# Mutating a helical minibinder against a YcfA family protein

The site on this YcfA family protein posed a problem of mixed chemistry. A helix presented leucine and isoleucine among charged side chains, while neighbouring strands and loops offered histidines, prolines and basic residues. A binder had to cover nonpolar surface while accommodating polar groups that would otherwise face water.

Target sequence: MPKLPAIEGDEFVKFLQKIGFEIIRTKGSHVRLKSKDGKYTTVPVHKNKILPKGLLRKIIREDLQIELNEFLRLYSDFKKGKK

Starting minibinder, 66 residues: HHHQQQQLDELVDFLLNQFEELMAEGGDYDESYAAWKDLAENPSEATVKRQMKTLIRLKAELAAQQ

Modelled complex:
Amino acid sequence: MPKLPAIEGDEFVKFLQKIGFEIIRTKGSHVRLKSKDGKYTTVPVHKNKILPKGLLRKIIREDLQIELNEFLRLYSDFKKGKK
Amino acid sequence: HHHQQQQLDELVDFLLNQFEELMAEGGDYDESYAAWKDLAENPSEATVKRQMKTLIRLKAELAAQQ
């Protein structure tokens, strides 16, 4: 299995926005997003805290519905463009 | 007029954080995620009561495995 990078929640929200999600609600420490094709996800955002790897895997597979390798390519491209 | 809703929101946030910790520390990720998702999508008093019981059970099960 490919190894997931350590990603903070706020970084992951920015990534999701880059790939077409928009924030539709923030409640407490949790941000809910919706993609243009109607997919929903929720991301915990805590100062300087890495997303639990188990949660990140589930979001990728169940909410984003993309293969882990495709996620890794998209995230790598996001990191390059951020600079 | 939204004070009860604010207390509910804080309990939901607390429980979400607890299941997130379980998913970071090893445990039954499938059940922790399902509980987490239920709270994130259906934040209500009934959901809080139900998932508080789930949290207590899962923490006890994890402790027994240690």
């Amino acid at each position: 299995m490919p190894k997931l990078p350590a990603i903070e929640g706020d970084e992951f929200v920015k990534f999701l926005q880059k790939i077409g999600f928009e924030i539709i609600r923030t409640k407490g420490s949790h941000v809910r997003l919706k993609s243009k094709d109607g997919k929903y996800t929720t991301v915990p955002v805590h100062k300087n805290k890495i997303l639990p790897k188990g949660l990140l895997r589930k979001i990728i597979r169940e909410d984003l519905q993309i293969e882990l390798n495709e996620f890794l390519r998209l995230y790598s491209d996001f990191k390059k463009g951020k600079k | 007029h939204h004070h009860q809703q604010q207390q509910l929101d804080e309990l939901v946030d607390f429980l979400l954080n607890q299941f997130e910790e379980l998913m970071a520390e090893g445990g039954d990720y499938d059940e922790s995620y399902a509980a987490w998702k239920d709270l994130a999508e259906n934040p209500s008093e009934a959901t809080v009561k139900r998932q508080m019981k789930t949290l207590i059970r899962l923490k006890a099960e994890l402790a027994a495995q240690q």

All structures and all gains or losses in binding came from computation, and none was checked by experiment. Every mutation was made in the binder, on the best design so far.

## Round 1: Y33S and K37Y

Together, Y33S and K37Y in the second helix left predicted binding essentially unchanged. Tyr33 had rested against target Leu55, Lys58 and Glu62, whereas serine reached only Lys58. Tyr37 replaced a salt bridge to target Asp63 with a hydrogen bond and settled against Leu55 and Lys58, so one ring may have compensated for the other. The starting design was retained.

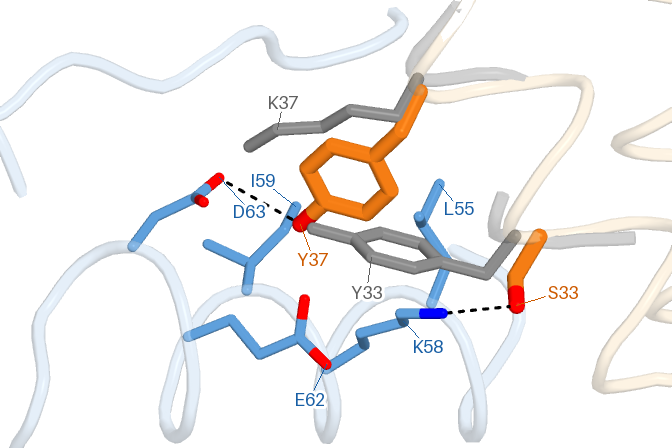
Y33S and K37Y near target Leu55, Lys58 and Asp63, with old side chains gray, new ones orange and target residues blue. Each close-up shows one of several predicted models, with close polar atoms joined by dashes; the text counts only contacts that most of the models share.

## Round 2: W36Y

W36Y, in the second helix, was predicted to strengthen binding greatly. Tyrosine preserved tryptophan's contacts with target Thr42 and Leu55, added packing against His30 and hydrogen-bonded to the Thr42 backbone. A smaller ring with a hydroxyl tip plausibly suited this partly polar surface. The mutation was carried forward.

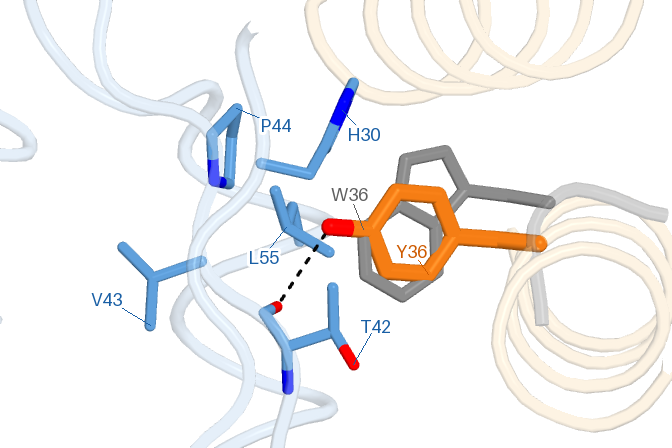
W36Y beside target His30, Thr42 and Leu55.

## Round 3: Y29V

With Y29V, also in the second helix, predicted binding was much improved. Tyrosine had touched target Gly54, while valine touched both Gly54 and Lys58. Glycine leaves a helix backbone exposed, and a compact side chain may have fitted there more comfortably. This became the best design so far.

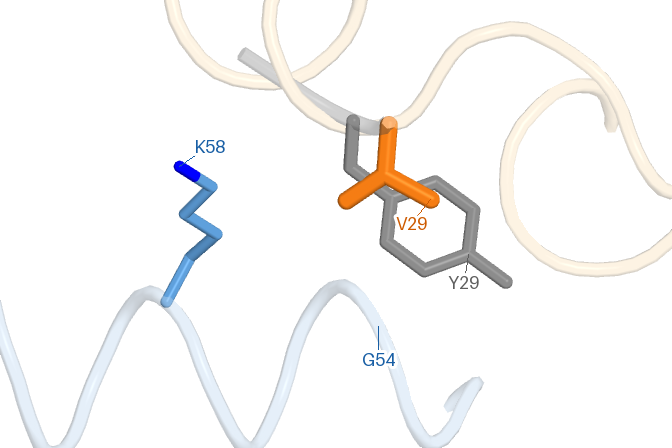
Y29V beside target Gly54 and Lys58.

## Round 4: Y36N

Y36N scored about level with the best design so far. Asparagine made no lasting contact with the target, giving up tyrosine's hold on His30, Thr42 and Leu55. The contacts did not explain why this cost so little. Tyr36 stayed.

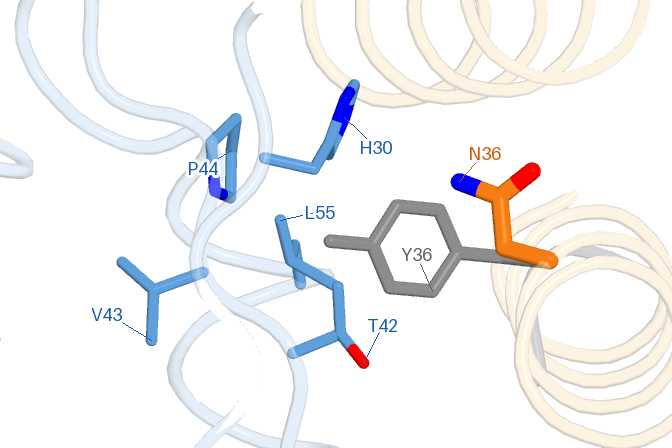
Y36N near target His30, Thr42 and Leu55.

## Round 5: L16K and E20I

The first-helix pair L16K and E20I was predicted to weaken binding sharply and was dropped. Lysine lay against target His30, as leucine had. Isoleucine gave up glutamate's hydrogen bonds to target His30 and His46, keeping Pro44 and reaching Pro52 and Leu55. Adding a positive charge while removing a negative one may have been unfavorable on this basic face, but neither mutation was tested alone.

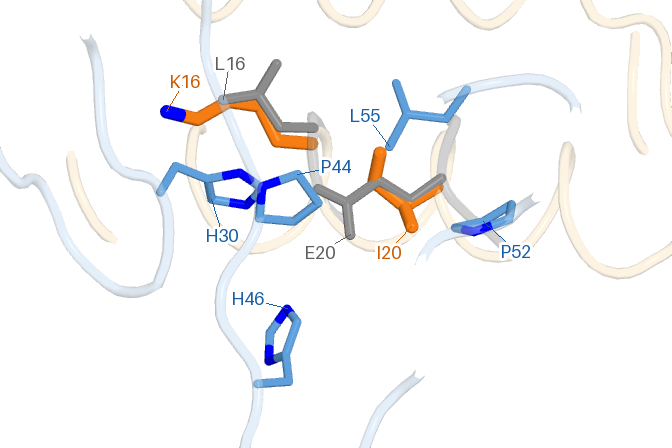
L16K and E20I with target His30, Pro44, His46, Pro52 and Leu55.

## Round 6: N17D and K37Y

Combining N17D with K37Y greatly reduced predicted binding, and neither was kept. In the first helix, Asp17 preserved asparagine's hydrogen bond to target His46. Tyr37 lost the salt bridge to target Asp63 and only grazed that residue. With binder Tyr33 still present, the new ring perhaps lacked the room it had found in round 1, although the charge on Asp17 could also have mattered.

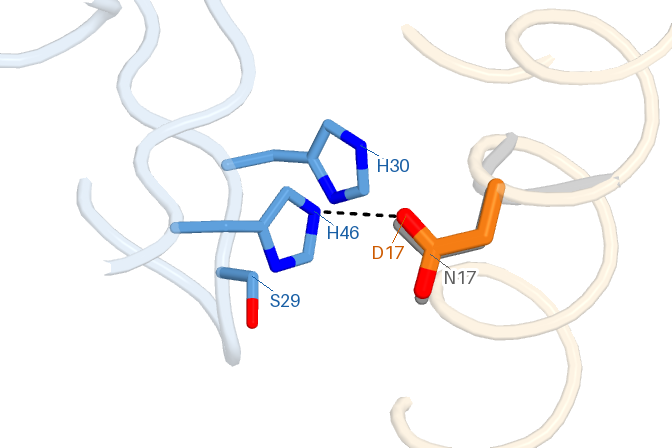
N17D near target Ser29, His30 and His46.

## Round 7: K37F

On its own, K37F was predicted to destabilize the complex substantially. Phenylalanine made only glancing contact with target Asp63, where lysine had formed a salt bridge. An uncharged ring apparently offered little to this acidic spot, and Lys37 remained.

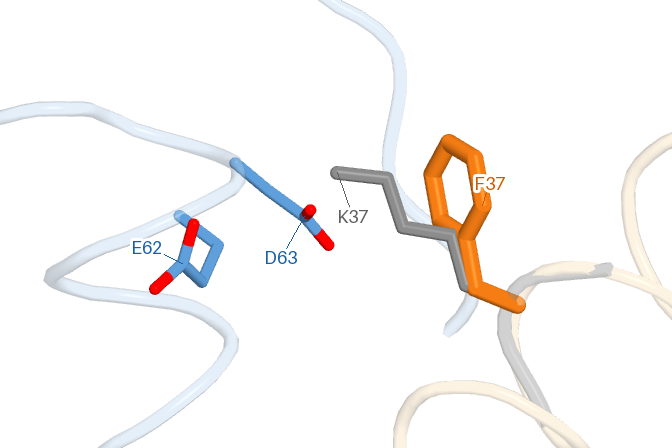
K37F beside target Glu62 and Asp63.

## Round 8: Y36L

The Y36L variant scored far below the best design so far and was discarded. Leucine merely brushed target Leu55, losing the packing against His30 and Thr42 and the backbone hydrogen bond. Lost contacts could not be the whole explanation, since asparagine had lost them too. The position may have preferred an oxygen-bearing polar group, which tyrosine and asparagine shared.

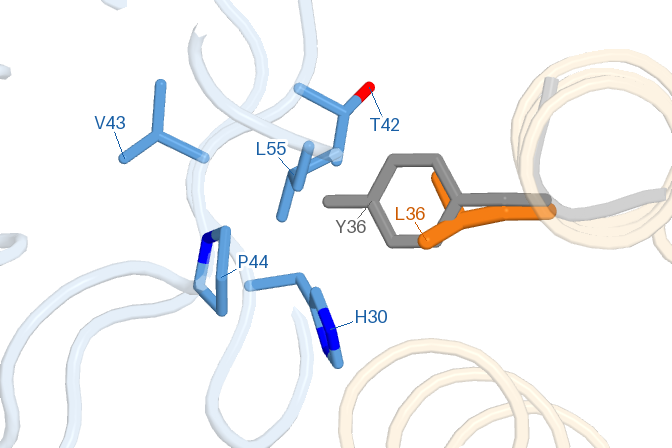
Y36L near target His30, Thr42 and Leu55.

## Round 9: E20N

E20N reduced predicted binding. Asparagine retained glutamate's hydrogen bond to target His30 and its contact with Pro44, but no longer bonded to His46 or lay against His30. The shorter, neutral side chain seemed to gain nothing in exchange, and Glu20 stayed.

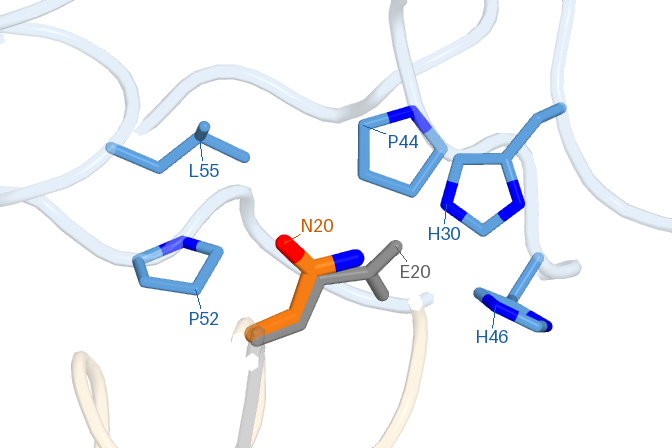
E20N among target His30, Pro44 and His46.

## Round 10: E20V

After E20V, predicted binding was about the same. Valine lost glutamate's hydrogen bonds but nestled against target Pro44, Pro52 and Leu55, while binder Asn17 and Tyr36 picked up bonds to target His30. These gains probably offset the loss. Isoleucine had made the same contacts in round 5, casting suspicion on L16K there without proving it responsible. Valine was not adopted.

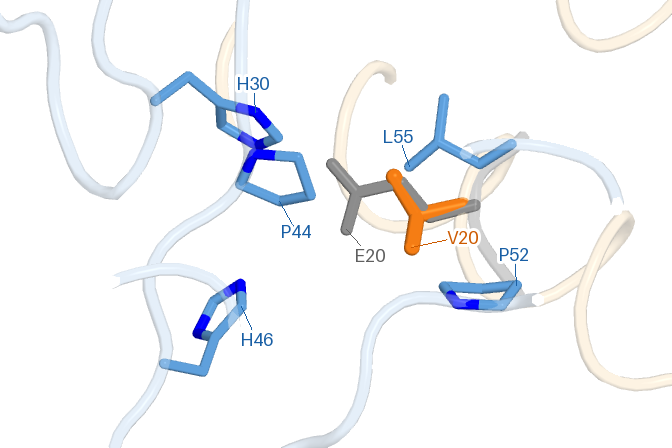
E20V among target His30, Pro44, Pro52 and Leu55.

## Round 11: Y33M

The Y33M design was predicted to bind much more weakly. Methionine still met target Leu55 and Lys58, but lost tyrosine's contacts with Ile59 and Glu62 and its hydrogen bond to Asp63. A narrow, flexible chain presumably covered this helix less well than a broad ring. The mutation was rejected.

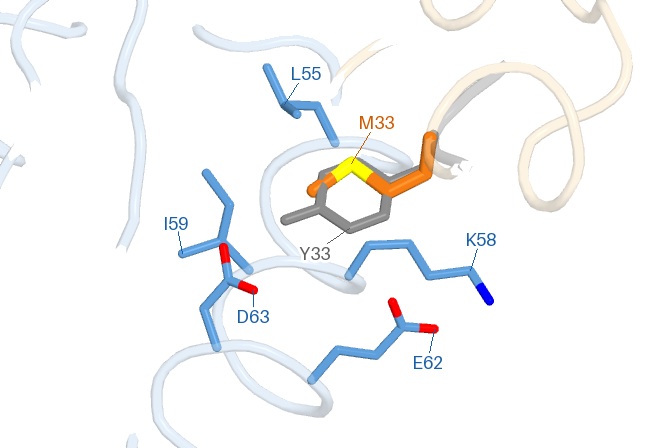
Y33M against target Leu55, Lys58, Ile59, Glu62 and Asp63.

## Round 12: N17S and A40D

N17S with A40D was predicted to destabilize the complex markedly, and both were set aside. Serine lost asparagine's hydrogen bond to target His46. In the second helix, Asp40 kept alanine's contact with target Thr42 and added a hydrogen bond, but binder Tyr36 stopped packing there. The missing bond to His46 or a partly buried carboxylate could have been responsible.

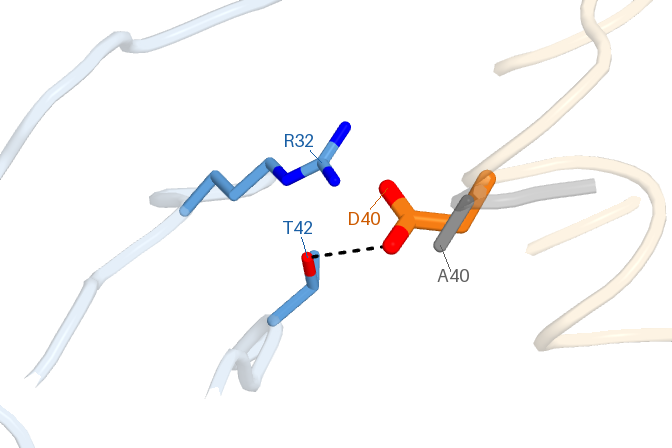
A40D beside target Arg32 and Thr42.

## Round 13: D30N

D30N, in the second helix, made no clear difference to predicted binding. The salt bridge to target Lys58 became a hydrogen bond, suggesting that a neutral polar partner was sufficient. Asp30 was retained.

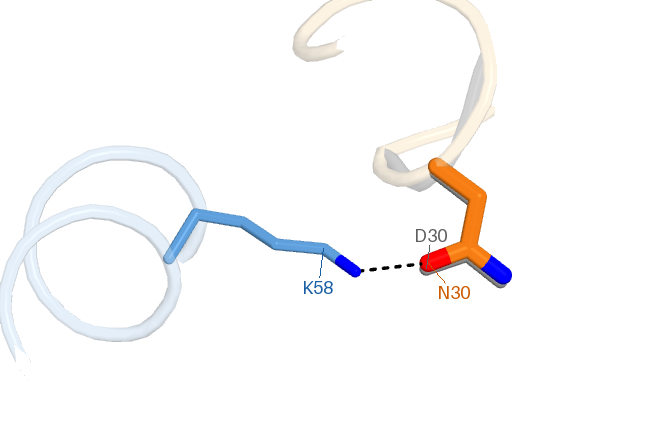
D30N beside target Lys58.

## Round 14: L16M and Y33F

The pair L16M and Y33F improved predicted binding, and both were carried forward. Methionine took over leucine's contact with target His30. Phenylalanine still covered target Leu55, Lys58, Ile59 and Glu62, without tyrosine's hydrogen bond to Asp63. The hydroxyl thus appeared dispensable, but the contacts revealed neither the reason for the gain nor which mutation supplied it.

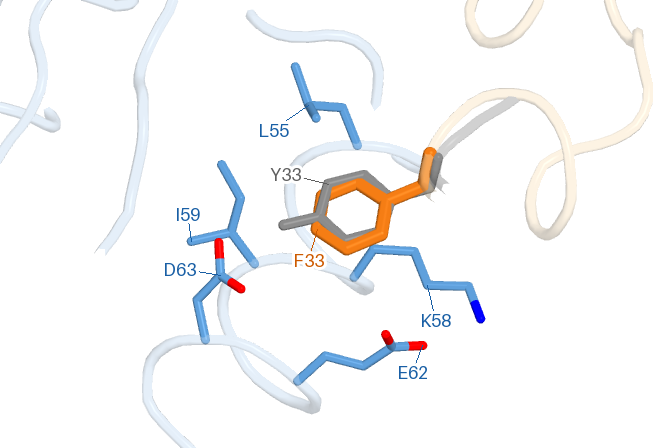
Y33F against target Leu55, Lys58, Ile59, Glu62 and Asp63.

## Round 15: F33D and E41I

With F33D and E41I, the design scored far below the best design so far and was abandoned. Of the ring's packing partners, Asp33 kept only target Lys58, and it brought a negative charge close to Glu62. Binder position 41 scarcely reached target Arg32 before or after, making lost packing and repulsion at position 33 the likelier cause.

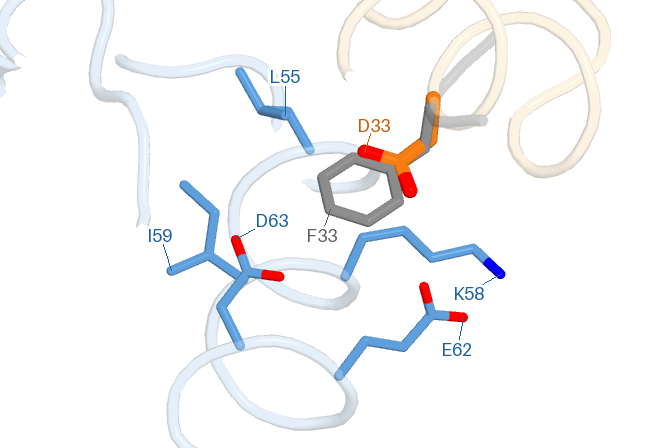
F33D near target Leu55, Lys58, Ile59 and Glu62.

## Round 16: A40S

A40S left predicted binding roughly where it was. Serine preserved alanine's contact with target Thr42 and added hydrogen bonds to Arg32 and Thr42. Such bonds may only have repaid the cost of taking a hydroxyl out of water. Ala40 stayed.

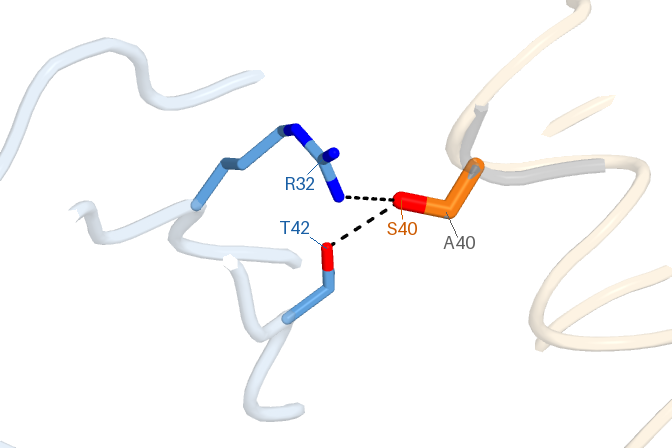
A40S beside target Arg32 and Thr42.

## Round 17: E21L

The first-helix mutation E21L scored on a par with the best design so far and was not kept. Glutamate's salt bridge to target Lys49 disappeared, and leucine found no stable partner. That ion pair probably contributed little, as is common when water competes for the charges.

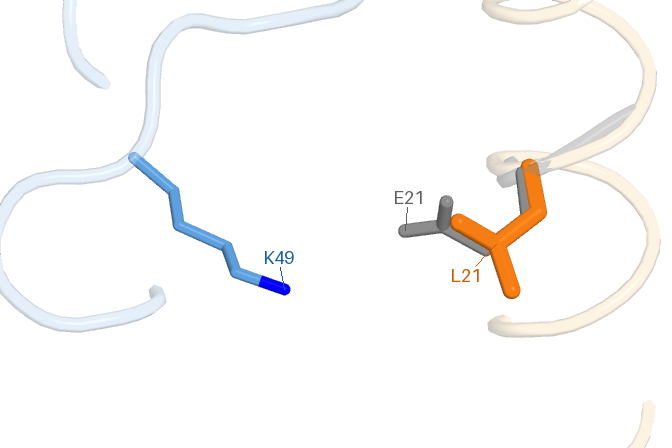
E21L near target Lys49.

## Round 18: F33P

F33P was predicted to weaken binding severely. Proline touched only target Lys58, giving up Leu55, Ile59 and Glu62, and binder Val29 and Asp30 also lost their target contacts. Lacking a backbone amide hydrogen, proline may have distorted the second helix in addition to removing the aromatic ring. Phe33 remained.

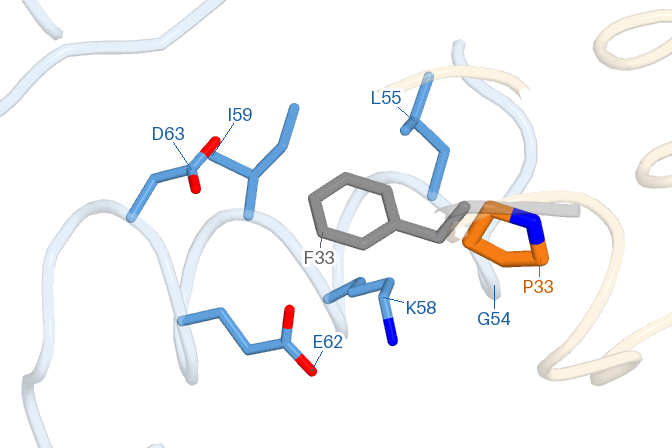
F33P near target Gly54, Leu55, Lys58, Ile59 and Glu62.

## The final design: L16M, Y29V, Y33F and W36Y

The best design overall came from round 14. It was predicted to bind far more tightly than the starting design, and its interface was modelled with confidence.

Final sequence: HHHQQQQLDELVDFLMNQFEELMAEGGDVDESFAAYKDLAENPSEATVKRQMKTLIRLKAELAAQQ

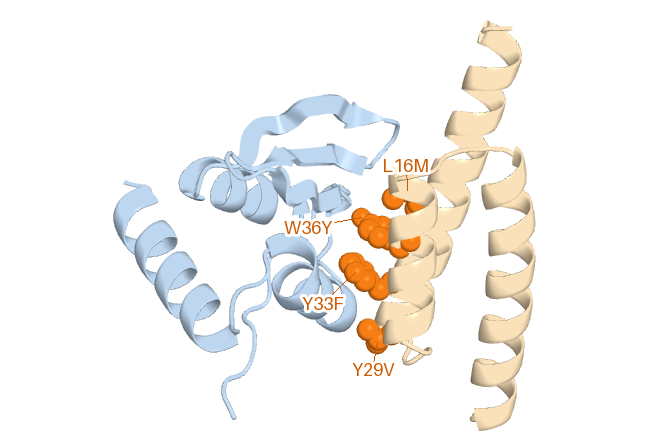
The final complex, with the target pale blue, the binder pale orange and side chains that differ from the start as orange spheres.

## What this target wanted from a binder

On the binder's second helix, the predictions favored compact Val29 against target Gly54 and Lys58, an aromatic ring at position 33 across the target helix, Tyr36 reaching the backbone of target Thr42, and Lys37 opposite target Asp63. Asparagine was tolerated at positions 30 and 36, as was serine at 40.

On the first helix, the favored design set Met16 against target His30, with binder Asp13, Asn17 and Glu20 hydrogen-bonding to the target's histidines. Position 20 could trade its bonds for valine's nonpolar packing, and the salt bridge at 21 appeared optional.

The predictions disfavored asparagine at binder position 20, leucine or tryptophan at 36, and the combinations that introduced charge at 16, 17, 33 or 40. Losing the aromatic ring at 33 or the lysine at 37 came with much weaker predicted binding, except when Ser33 and Tyr37 arrived together and a ring still covered the target helix.